# Reading a nanobody interface, side chain by side chain

The target is the ferredoxin subunit of a nitrite reductase or a ring-hydroxylating dioxygenase, from Bacteroidota.

Target sequence: MKQILASFCLLLLLSCSGDDSTNNCNYLLNVGVNTTINLNLPQFSQLMFTSNSVYIPNQGNAGIIVINAGTGLYAWDAADPNHQLTNCSLLTIEGANGKCGCSDENEYSLFTGLSVNNPLPCALKAYRVTPLSNNQYSITN

Starting nanobody, numbered sequentially rather than by an antibody scheme: EVQLVESGGGLVQAGGSLRLSCVASGITFGDFSNAWYRQPPGNERDWVATIFGDITFYADSVKGRFTVSRDNAKNTLYLQMNSLEPEDTATYYCWDNLDNIWGQGTLVTVSS

Predicted starting complex, target first:
């Protein structure tokens, strides 16, 4: 009886380890994005300088992080693309990196959208940034 | 109008090599990420390799055997596959991050 229960618990652990860990990079939704930012406004003016970034809430999956990469502005979805969306999936800006709030410690370069600590299969989801007149930029997909 | 078209798949024996190509039209490949994925028969799509600028990342299962590259003059993404194994059998897909578009795939079959 006790030996059977111990064996059953071990079998359950093996069953749990059988969970598919395959990452297809399809955790994020294709949410429509069409917004404009103006670098003349105080909340965006730091984007005039290389390596500075801002967070835009209520866009895409978990908001958008915009960085001045020197060659232009890059816009990334602020959701960690390497696992299911949860409340902790929001990337927080840490210098030139975005860090996942989950216990996985996933961290991405905002210059490249690629992971910096461990090789991870999914890059940050990009949005197109198009310069407009008067220090304005559209962000779209 | 925007299209990714993979080619270069086929039947190859284990230990062999193939080079896959993905030609973009309607967009120009630039500095942003492009990637290769594969879908083995009856399984989910798996990540294979990513390129951003000159930086490349590989899945552990292909590291050292596969090489991703991009030729912007030809608007083409490549996957050089060496030392192929039966487990590499899959339909291979090209992906563009900036426009979130996929190609229709090219089938690679590796026989033992």
């Amino acid at each position: 009886m006790k030996q059977i229960l111990a064996s059953f618990c071990l079998l359950l652990l093996l069953s749990c380890s059988g969970d598919d860990s395959t990452n297809n990079c399809n955790y994020l939704l294709n949410v429509g994005v069409n917004t404009t930012i103006n670098l003349n406004l105080p909340q965006f003016s730091q984007l005039m300088f290389t390596s500075n970034s801002v967070y835009i809430p209520n866009q895409g999956n978990a908001g958008i992080i915009v960085i001045n990469a020197g060659t232009g502005l890059y816009a990334w979805d602020a959701a960690d693309p390497n696992h299911q969306l949860t409340n902790c999936s929001l990337l927080t800006i840490e210098g030139a990196n975005g860090k996942c709030g989950c216990s996985d410690e996933n961290e991405y370069s905002l210059f490249t959208g690629l992971s910096v600590n461990n090789p991870l299969p999914c890059a940050l989801k990009a949005y197109r940034v198009t310069p407009l007149s008067n220090n304005q930029y559209s962000i779209t997909n | 109008e925007v299209q990714l078209v993979e080619s270069g798949g086929g039947l190859v024996q284990a230990g062999g090599s193939l080079r896959l190509s993905c030609v973009a039209s309607g967009i120009t490949f630039g500095d942003f990420s492009n990637a290769w994925y594969r879908q083995p028969p009856g399984n989910e799509r798996d990540w294979v390799a990513t390129i951003f600028g000159d930086i490349t990342f590989y899945a552990d299962s292909v590291k050292g055997r596969f090489t991703v590259s991009r030729d912007n003059a030809k608007n083409t993404l490549y996957l050089q596959m060496n030392s192929l194994e039966p487990e590499d059998t899959a339909t291979y897909y090209c992906w563009d991050n900036l426009d979130n578009i996929w190609g229709q795939g090219t089938l690679v079959t590796v026989s033992s």

All structures and binding changes here are computed predictions, not measurements.

## CDR2, CDR3 and the target's backbone

When F52S/N97M is introduced into the starting nanobody, our first parent sequence, predicted binding is greatly weakened. In the binder's CDR2, Phe52 rests against the target's Thr112 and Leu114, while Asn97 in CDR3 hydrogen-bonds to the target backbone at Leu124 and Ala126. Serine gives up the ring and methionine gives up the polar amide. Either loss could matter, but the mutant has no reliable bound structure to inspect.

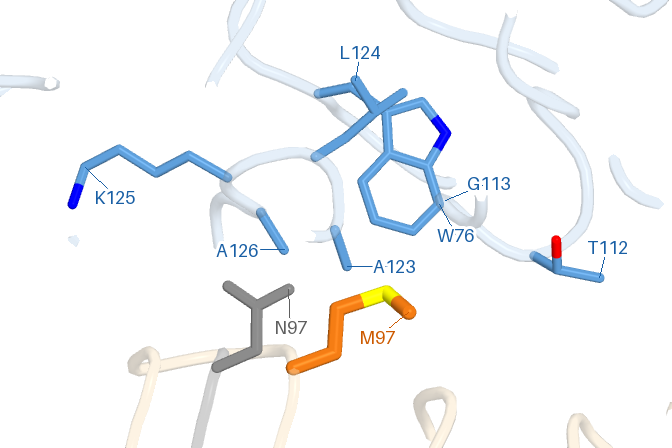
N97M, with the old side chain in gray, the new one in orange, and target residues including Trp76, Leu124 and Ala126 in blue. In every panel, a dashed line is a polar contact in that particular model; the text follows the consensus of the predictions, so the two can differ.

Against the parent sequence, N97D/N100D is predicted to make a much better binder. Asp97 keeps the backbone hydrogen bond to the target's Ala126 and packs against that residue, but lets go of Leu124. Further along CDR3, Asn100 only grazes the target's Asn30 and Lys125, whereas Asp100 hydrogen-bonds to the former and makes a salt bridge with the latter. Pairing an acid with that lysine is a plausible source of the gain, although the replacements arrive together. Both are carried forward.

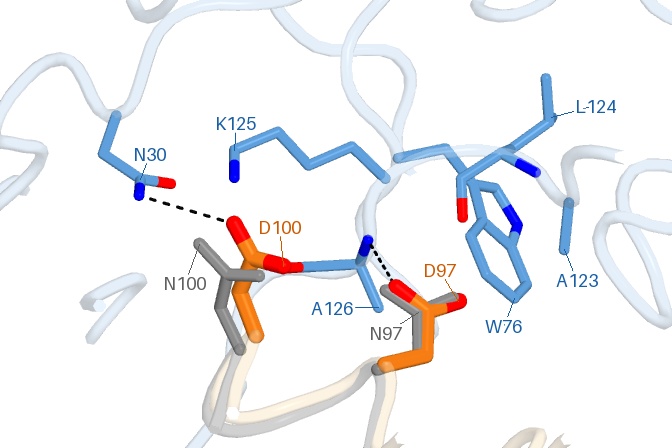
N97D/N100D beside the target's Asn30, Leu124, Lys125 and Ala126.

The predicted effect of T50P/I55M, judged against this new parent, is a large reduction in binding. Both CDR2 positions face the target's Leu114, which Thr50 brushes and Ile55 packs against. The mutant cannot be placed with confidence. Proline may distort the backbone leading into the loop, and flexible methionine may fit less neatly than a branched side chain.

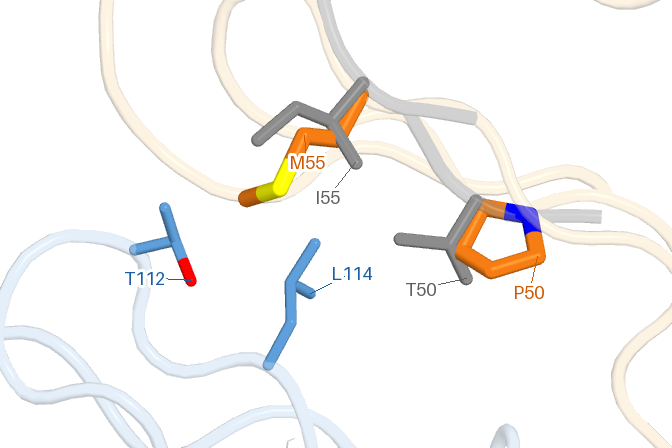
T50P/I55M laid onto the parent's pose, near the target's Thr112 and Leu114.

## CDR1 and the target's aromatic patch

The mutant S33R/Y58M is predicted to fall far short of the parent sequence. Ser33 in CDR1 hardly reaches the target, while Arg33 lies against the target's Trp76 and hydrogen-bonds to its backbone at Thr112, Gly113 and Leu124. In CDR2, Met58 gives up Tyr58's faint contact with target Pro119. The whole binder shifts, pulling its Tyr37 off target Cys25 and its Phe52 off target Trp76 and Leu114. The new bonds seem to come at the expense of existing packing.

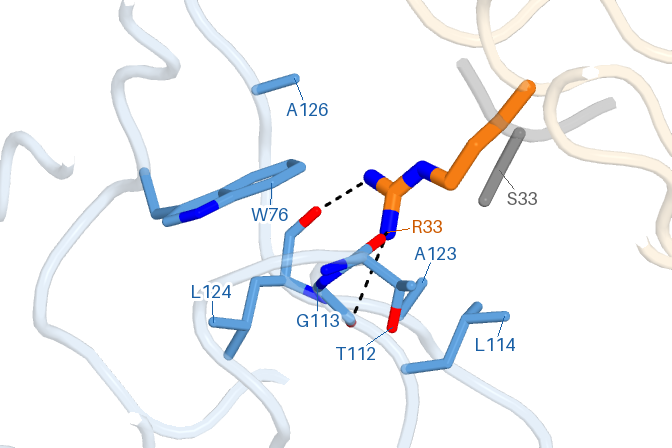
S33R among the target's Trp76, Thr112, Gly113 and Leu124.

When F32V/D97E goes into the parent sequence, modelled binding drops sharply. Phe32 in CDR1 spans the target's Tyr74, Trp76 and Ala126, a patch that valine is probably too small to cover. Glutamate adds a carbon to the binder's Asp97, which already reaches the Ala126 backbone. With no dependable pose for the mutant, both explanations remain guesses.

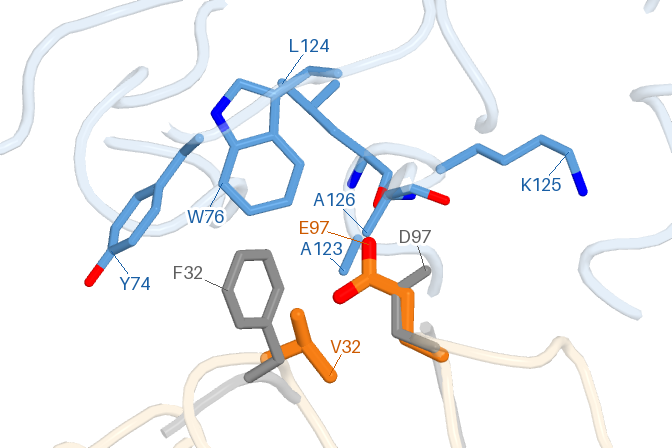
F32V/D97E laid onto the parent's pose, with the target's Tyr74, Trp76 and Ala126.

Compared with the parent sequence, D31R/I55W is expected to give a much poorer binder. Asp31 in CDR1 only skims the target's Tyr74, and Ile55 sits on target Leu114. One replacement reverses a charge at the rim, and the other puts a bulky ring system where a compact side chain fits. Crowding is possible, but no convincing complex emerges to confirm it.

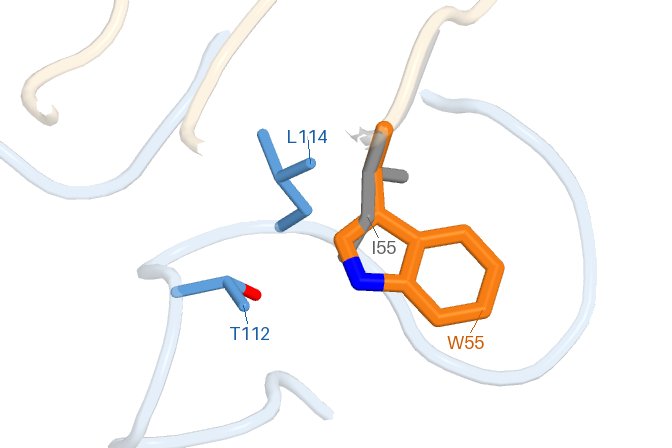
I55W laid onto the parent's pose, next to the target's Thr112 and Leu114.

## The edge of CDR2 and the tip of CDR3

The computed effect of F57L on binding is an improvement over the parent sequence. Phe57 in CDR2 touches the target's Leu114, Ser115 and Pro119, and the smaller Leu57 keeps only Leu114. The contacts alone do not explain the gain, though an aliphatic side chain may settle here more easily than a ring. Leu57 joins the parent sequence.

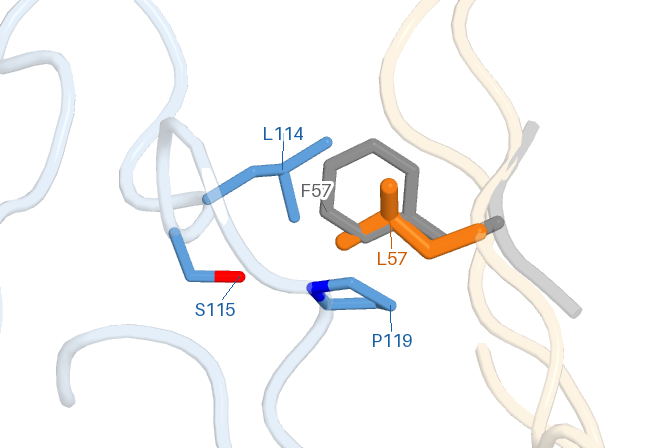
F57L facing the target's Leu114, Ser115 and Pro119.

The mutant Y58I/L98Y underperforms the updated parent by a wide predicted margin. The binder's Tyr58 is at the fringe of the interface near target Pro119, while Leu98 in CDR3 leans on target Arg128. Tyrosine can pair well with arginine, but it may not fit the space that leucine fills. The mutant's placement is too uncertain to tell which replacement is responsible.

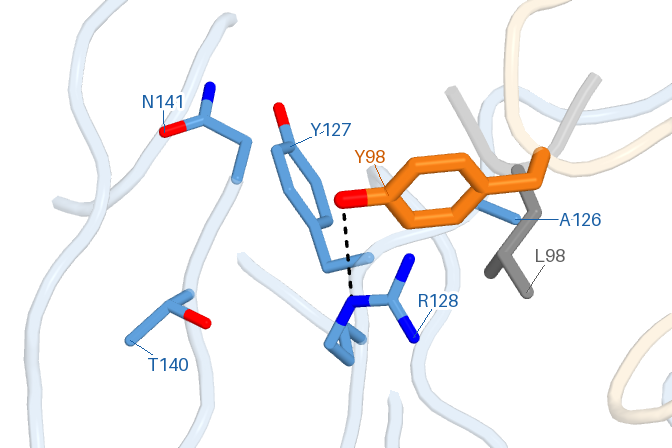
L98Y near the target's Ala126, Tyr127 and Arg128.

When D97Q alone is introduced, predicted binding is weaker than the parent's. Gln97 still packs against the target's Ala126, but its backbone hydrogen bond moves from there to Leu124. Elsewhere, binder Asp31 gains a backbone hydrogen bond with target Tyr74, while binder Phe52 leaves Tyr74 and Trp76 and binder Asp100 loses target Asn30. The longer side chain appears to disturb the fit well beyond its own site.

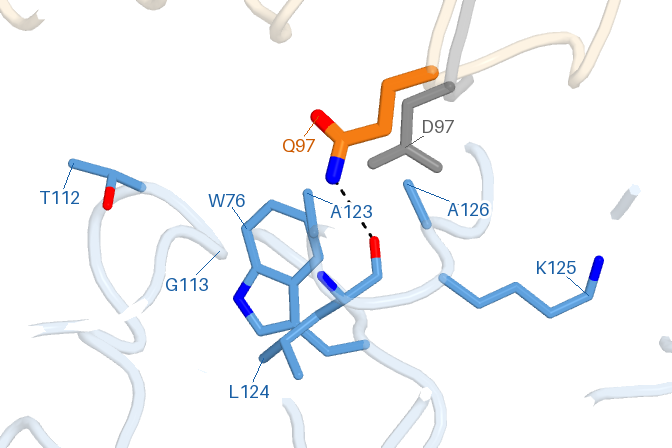
D97Q beside the target's Trp76, Leu124 and Ala126.

Against the parent sequence, F32L/D99N is predicted to leave a far poorer binder. Leu32 still meets the target's Tyr74 and Trp76 but no longer reaches Ala126. In CDR3, Asp99's salt bridge to target Arg128 becomes a hydrogen bond from neutral Asn99. The binder's framework Glu44 gains a hydrogen bond to target Asn24, but its Phe52 comes off Trp76, and its Asp97 and Asp100 lose their hydrogen bonds to Ala126 and Asn30. Reduced packing and the missing charge may both contribute.

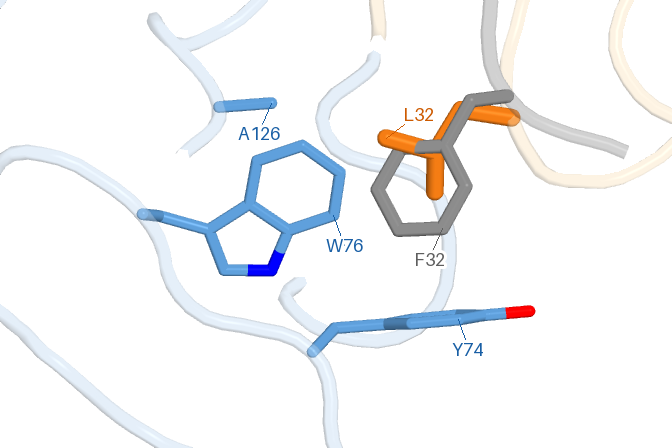
F32L against the target's Tyr74, Trp76 and Ala126.

## Phe32, Phe52 and Leu98 on the binder

The modelled effect of F52Y/L98V is a steep reduction in binding from the parent sequence. In the parent, Phe52 nestles among the target's Tyr74, Trp76, Thr112 and Leu114. Tyrosine adds a hydroxyl that may find neither room nor a partner there, and valine shortens the side chain that reaches target Arg128. No trustworthy pose is available to separate these possibilities.

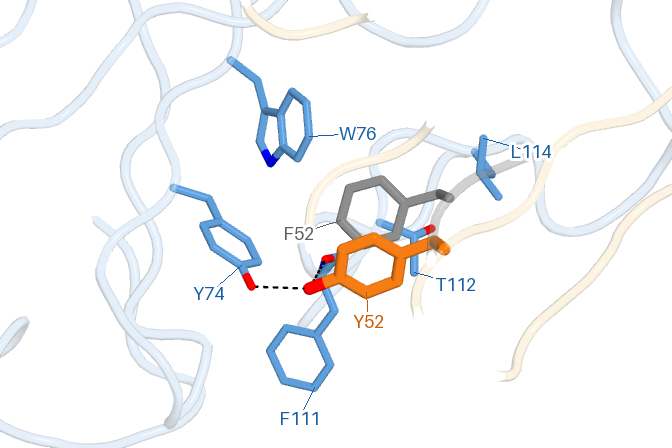
F52Y among the target's Tyr74, Trp76, Phe111, Thr112 and Leu114.

The mutant F32W/S33F is expected to trail the parent sequence badly. Both replacements enlarge CDR1, where Phe32 already covers the target's aromatic patch and little Ser33 sits just within reach of target Thr112, Leu114 and Ala123. The mutant finds no well-defined binding position, perhaps because the larger rings overfill this space.

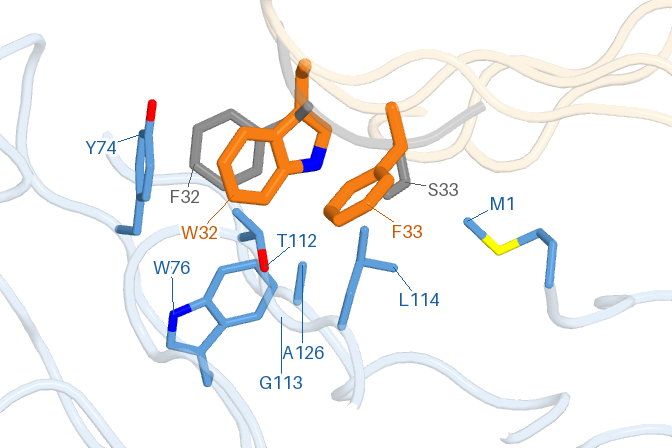
F32W/S33F with the target's Tyr74, Trp76, Thr112 and Leu114.

When L98F/D100Q enters the parent sequence, computed binding is much weaker. Phenylalanine puts a rigid ring where Leu98 meets the target's Arg128. Uncharged glutamine cannot reproduce Asp100's salt bridge to target Lys125, and its extra length may also spoil the hydrogen bond to Asn30. This reasoning rests on the parent's contacts, since the mutant's own are uncertain.

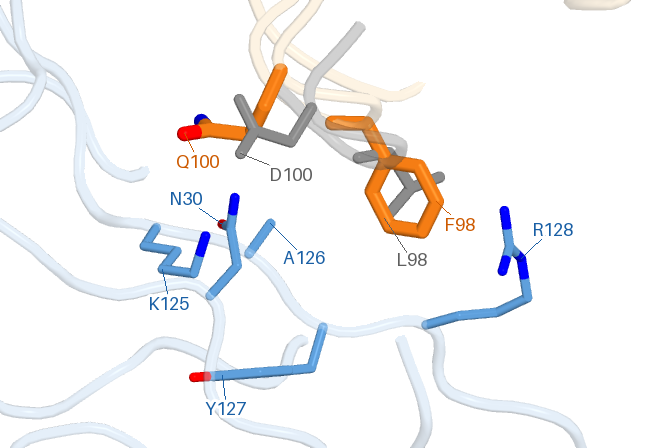
L98F/D100Q near the target's Asn30, Lys125 and Arg128.

## Around the target's Leu114

Set against the parent sequence, L57Y is predicted to make a poorer binder. Tyr57 keeps leucine's contact with the target's Leu114, adds Ser115 and Pro119, and hydrogen-bonds to the Ser115 backbone. Binder Asp46 also picks up target Thr22. However, binder Phe52 loses the target's Tyr74 and Trp76, which suggests that a richer set of contacts at the edge can cost more valuable packing at the center.

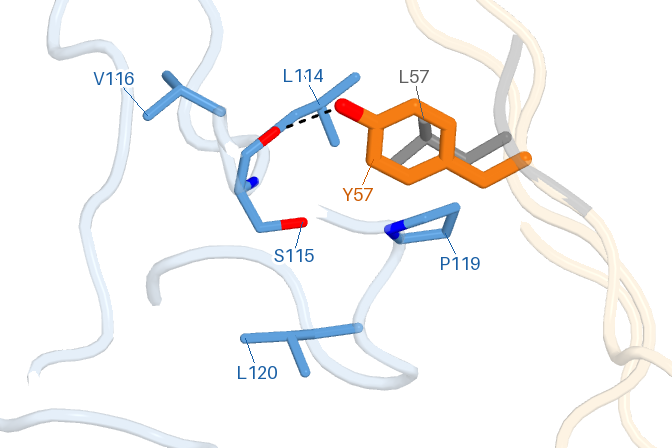
L57Y alongside the target's Leu114, Ser115 and Pro119.

The effect of F52L, judged against the parent sequence, is a reduction in predicted binding. Leu52 retains the target's Thr112 but loses Tyr74, Trp76 and Leu114. The binder's Leu57 also slips off Leu114, and its Asp97 and Asp100 lose their hydrogen bonds to target Ala126 and Asn30. New contacts between binder Asp31 and Tyr74 do not make up the difference. Being hydrophobic is apparently not enough at position 52 without the reach of the ring.

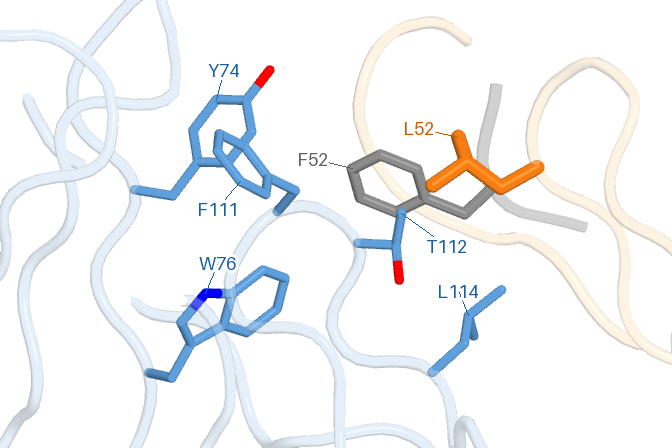
F52L surrounded by the target's Tyr74, Trp76, Thr112 and Leu114.

The mutant T50V/F52K is predicted to rank far below the parent sequence. Val50, like threonine, makes only glancing contact with the target's Leu114 and Pro121. Lys52 lies along target Thr112 and Leu114 but misses Tyr74 and Trp76. Trading aromatic packing for a charge in a largely nonpolar site is the likelier cause, though Val50 cannot be cleared.

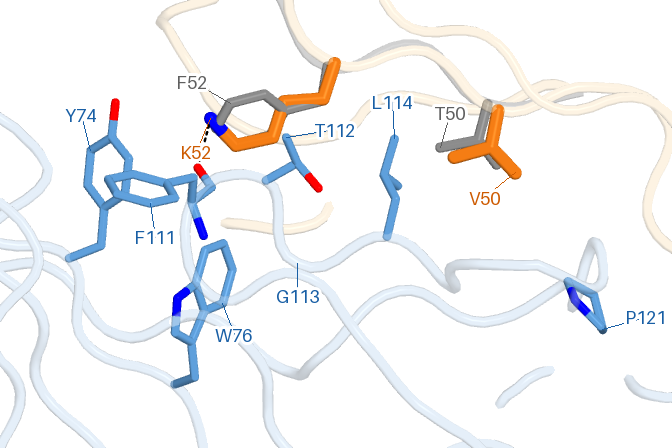
T50V/F52K with the target's Tyr74, Trp76, Leu114 and Pro121.

When I55V/D97N is introduced into the parent sequence, predicted binding improves. Val55 holds on to the target's Leu114 with a smaller branched side chain. Asn97, the starting residue, keeps aspartate's contacts with target Ala126 and regains the hydrogen bond to the Leu124 backbone, plausibly because an amide can donate hydrogen bonds as well as accept them. Neither replacement is tested alone, and both are carried forward.

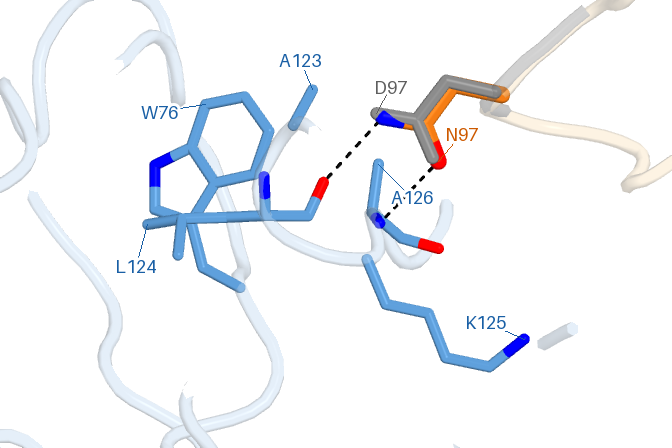
D97N beside the target's Leu124, Lys125 and Ala126.

Against this parent, L57Y/D100E is predicted to give a much weaker binder. Leu57 now touches the target's Leu114 and Pro119, and Tyr57 again adds packing and a backbone hydrogen bond at Ser115. Glu100 keeps the salt bridge to target Lys125 and packs against it, but loses Asn30. Binder Asn97 stops packing against target Ala126, and binder Phe52 leaves target Trp76, as it does with L57Y alone. The larger side chains may be nudging the rest of the interface out of place.

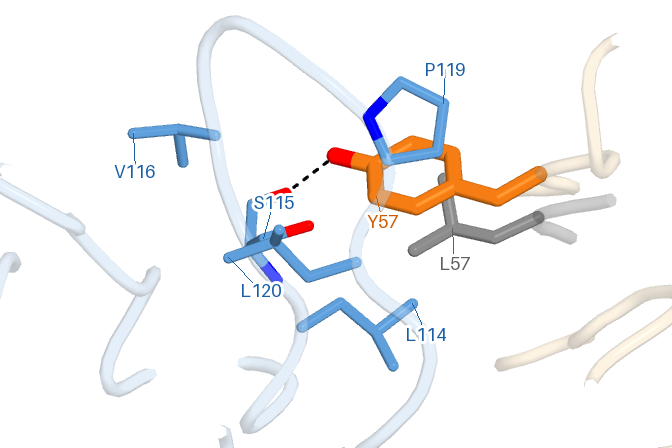
L57Y next to the target's Leu114, Ser115, Val116 and Pro119.

## What this target wants from a binder

The best design overall carries I55V/F57L/N100D. Its interface is modelled with confidence, and it is predicted to bind far better than the starting nanobody.

Final sequence: EVQLVESGGGLVQAGGSLRLSCVASGITFGDFSNAWYRQPPGNERDWVATIFGDVTLYADSVKGRFTVSRDNAKNTLYLQMNSLEPEDTATYYCWDNLDDIWGQGTLVTVSS

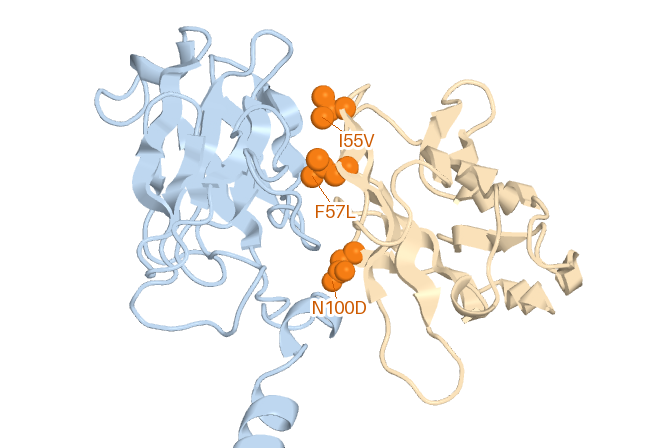
The final complex, with the target in pale blue, the binder in pale orange and the I55V/F57L/N100D side chains as orange spheres.

The predictions favor an aromatic core, with the binder's Phe32 and Phe52 both against the target's Tyr74 and Trp76. In the final design, Phe52 also reaches target Phe111, Thr112 and Leu114. Every mutant that alters either ring fares worse, although only F52L tests one in isolation. Next to this core, modest aliphatic side chains, Val55 and Leu57, suit the target's Leu114.

In CDR3, the favored pattern is a short amide at 97 for the target backbone at Leu124 and Ala126, leucine at 98 and aspartate at 99 for target Arg128, and aspartate at 100 for target Lys125 and Asn30. The binder's framework residues Tyr37, Glu44, Arg45 and Trp47, never varied here, hold the target loops around Asn24 and Pro121.

The predictions argue against longer side chains at binder position 97 and aromatic rings at 57. More tentatively, since the evidence comes from paired replacements, they discourage added bulk at 33, 55 or 98 and loss of the charge at 99 or 100. Above all, they disfavor new contacts that come at the cost of Phe52's packing against the target's aromatic patch.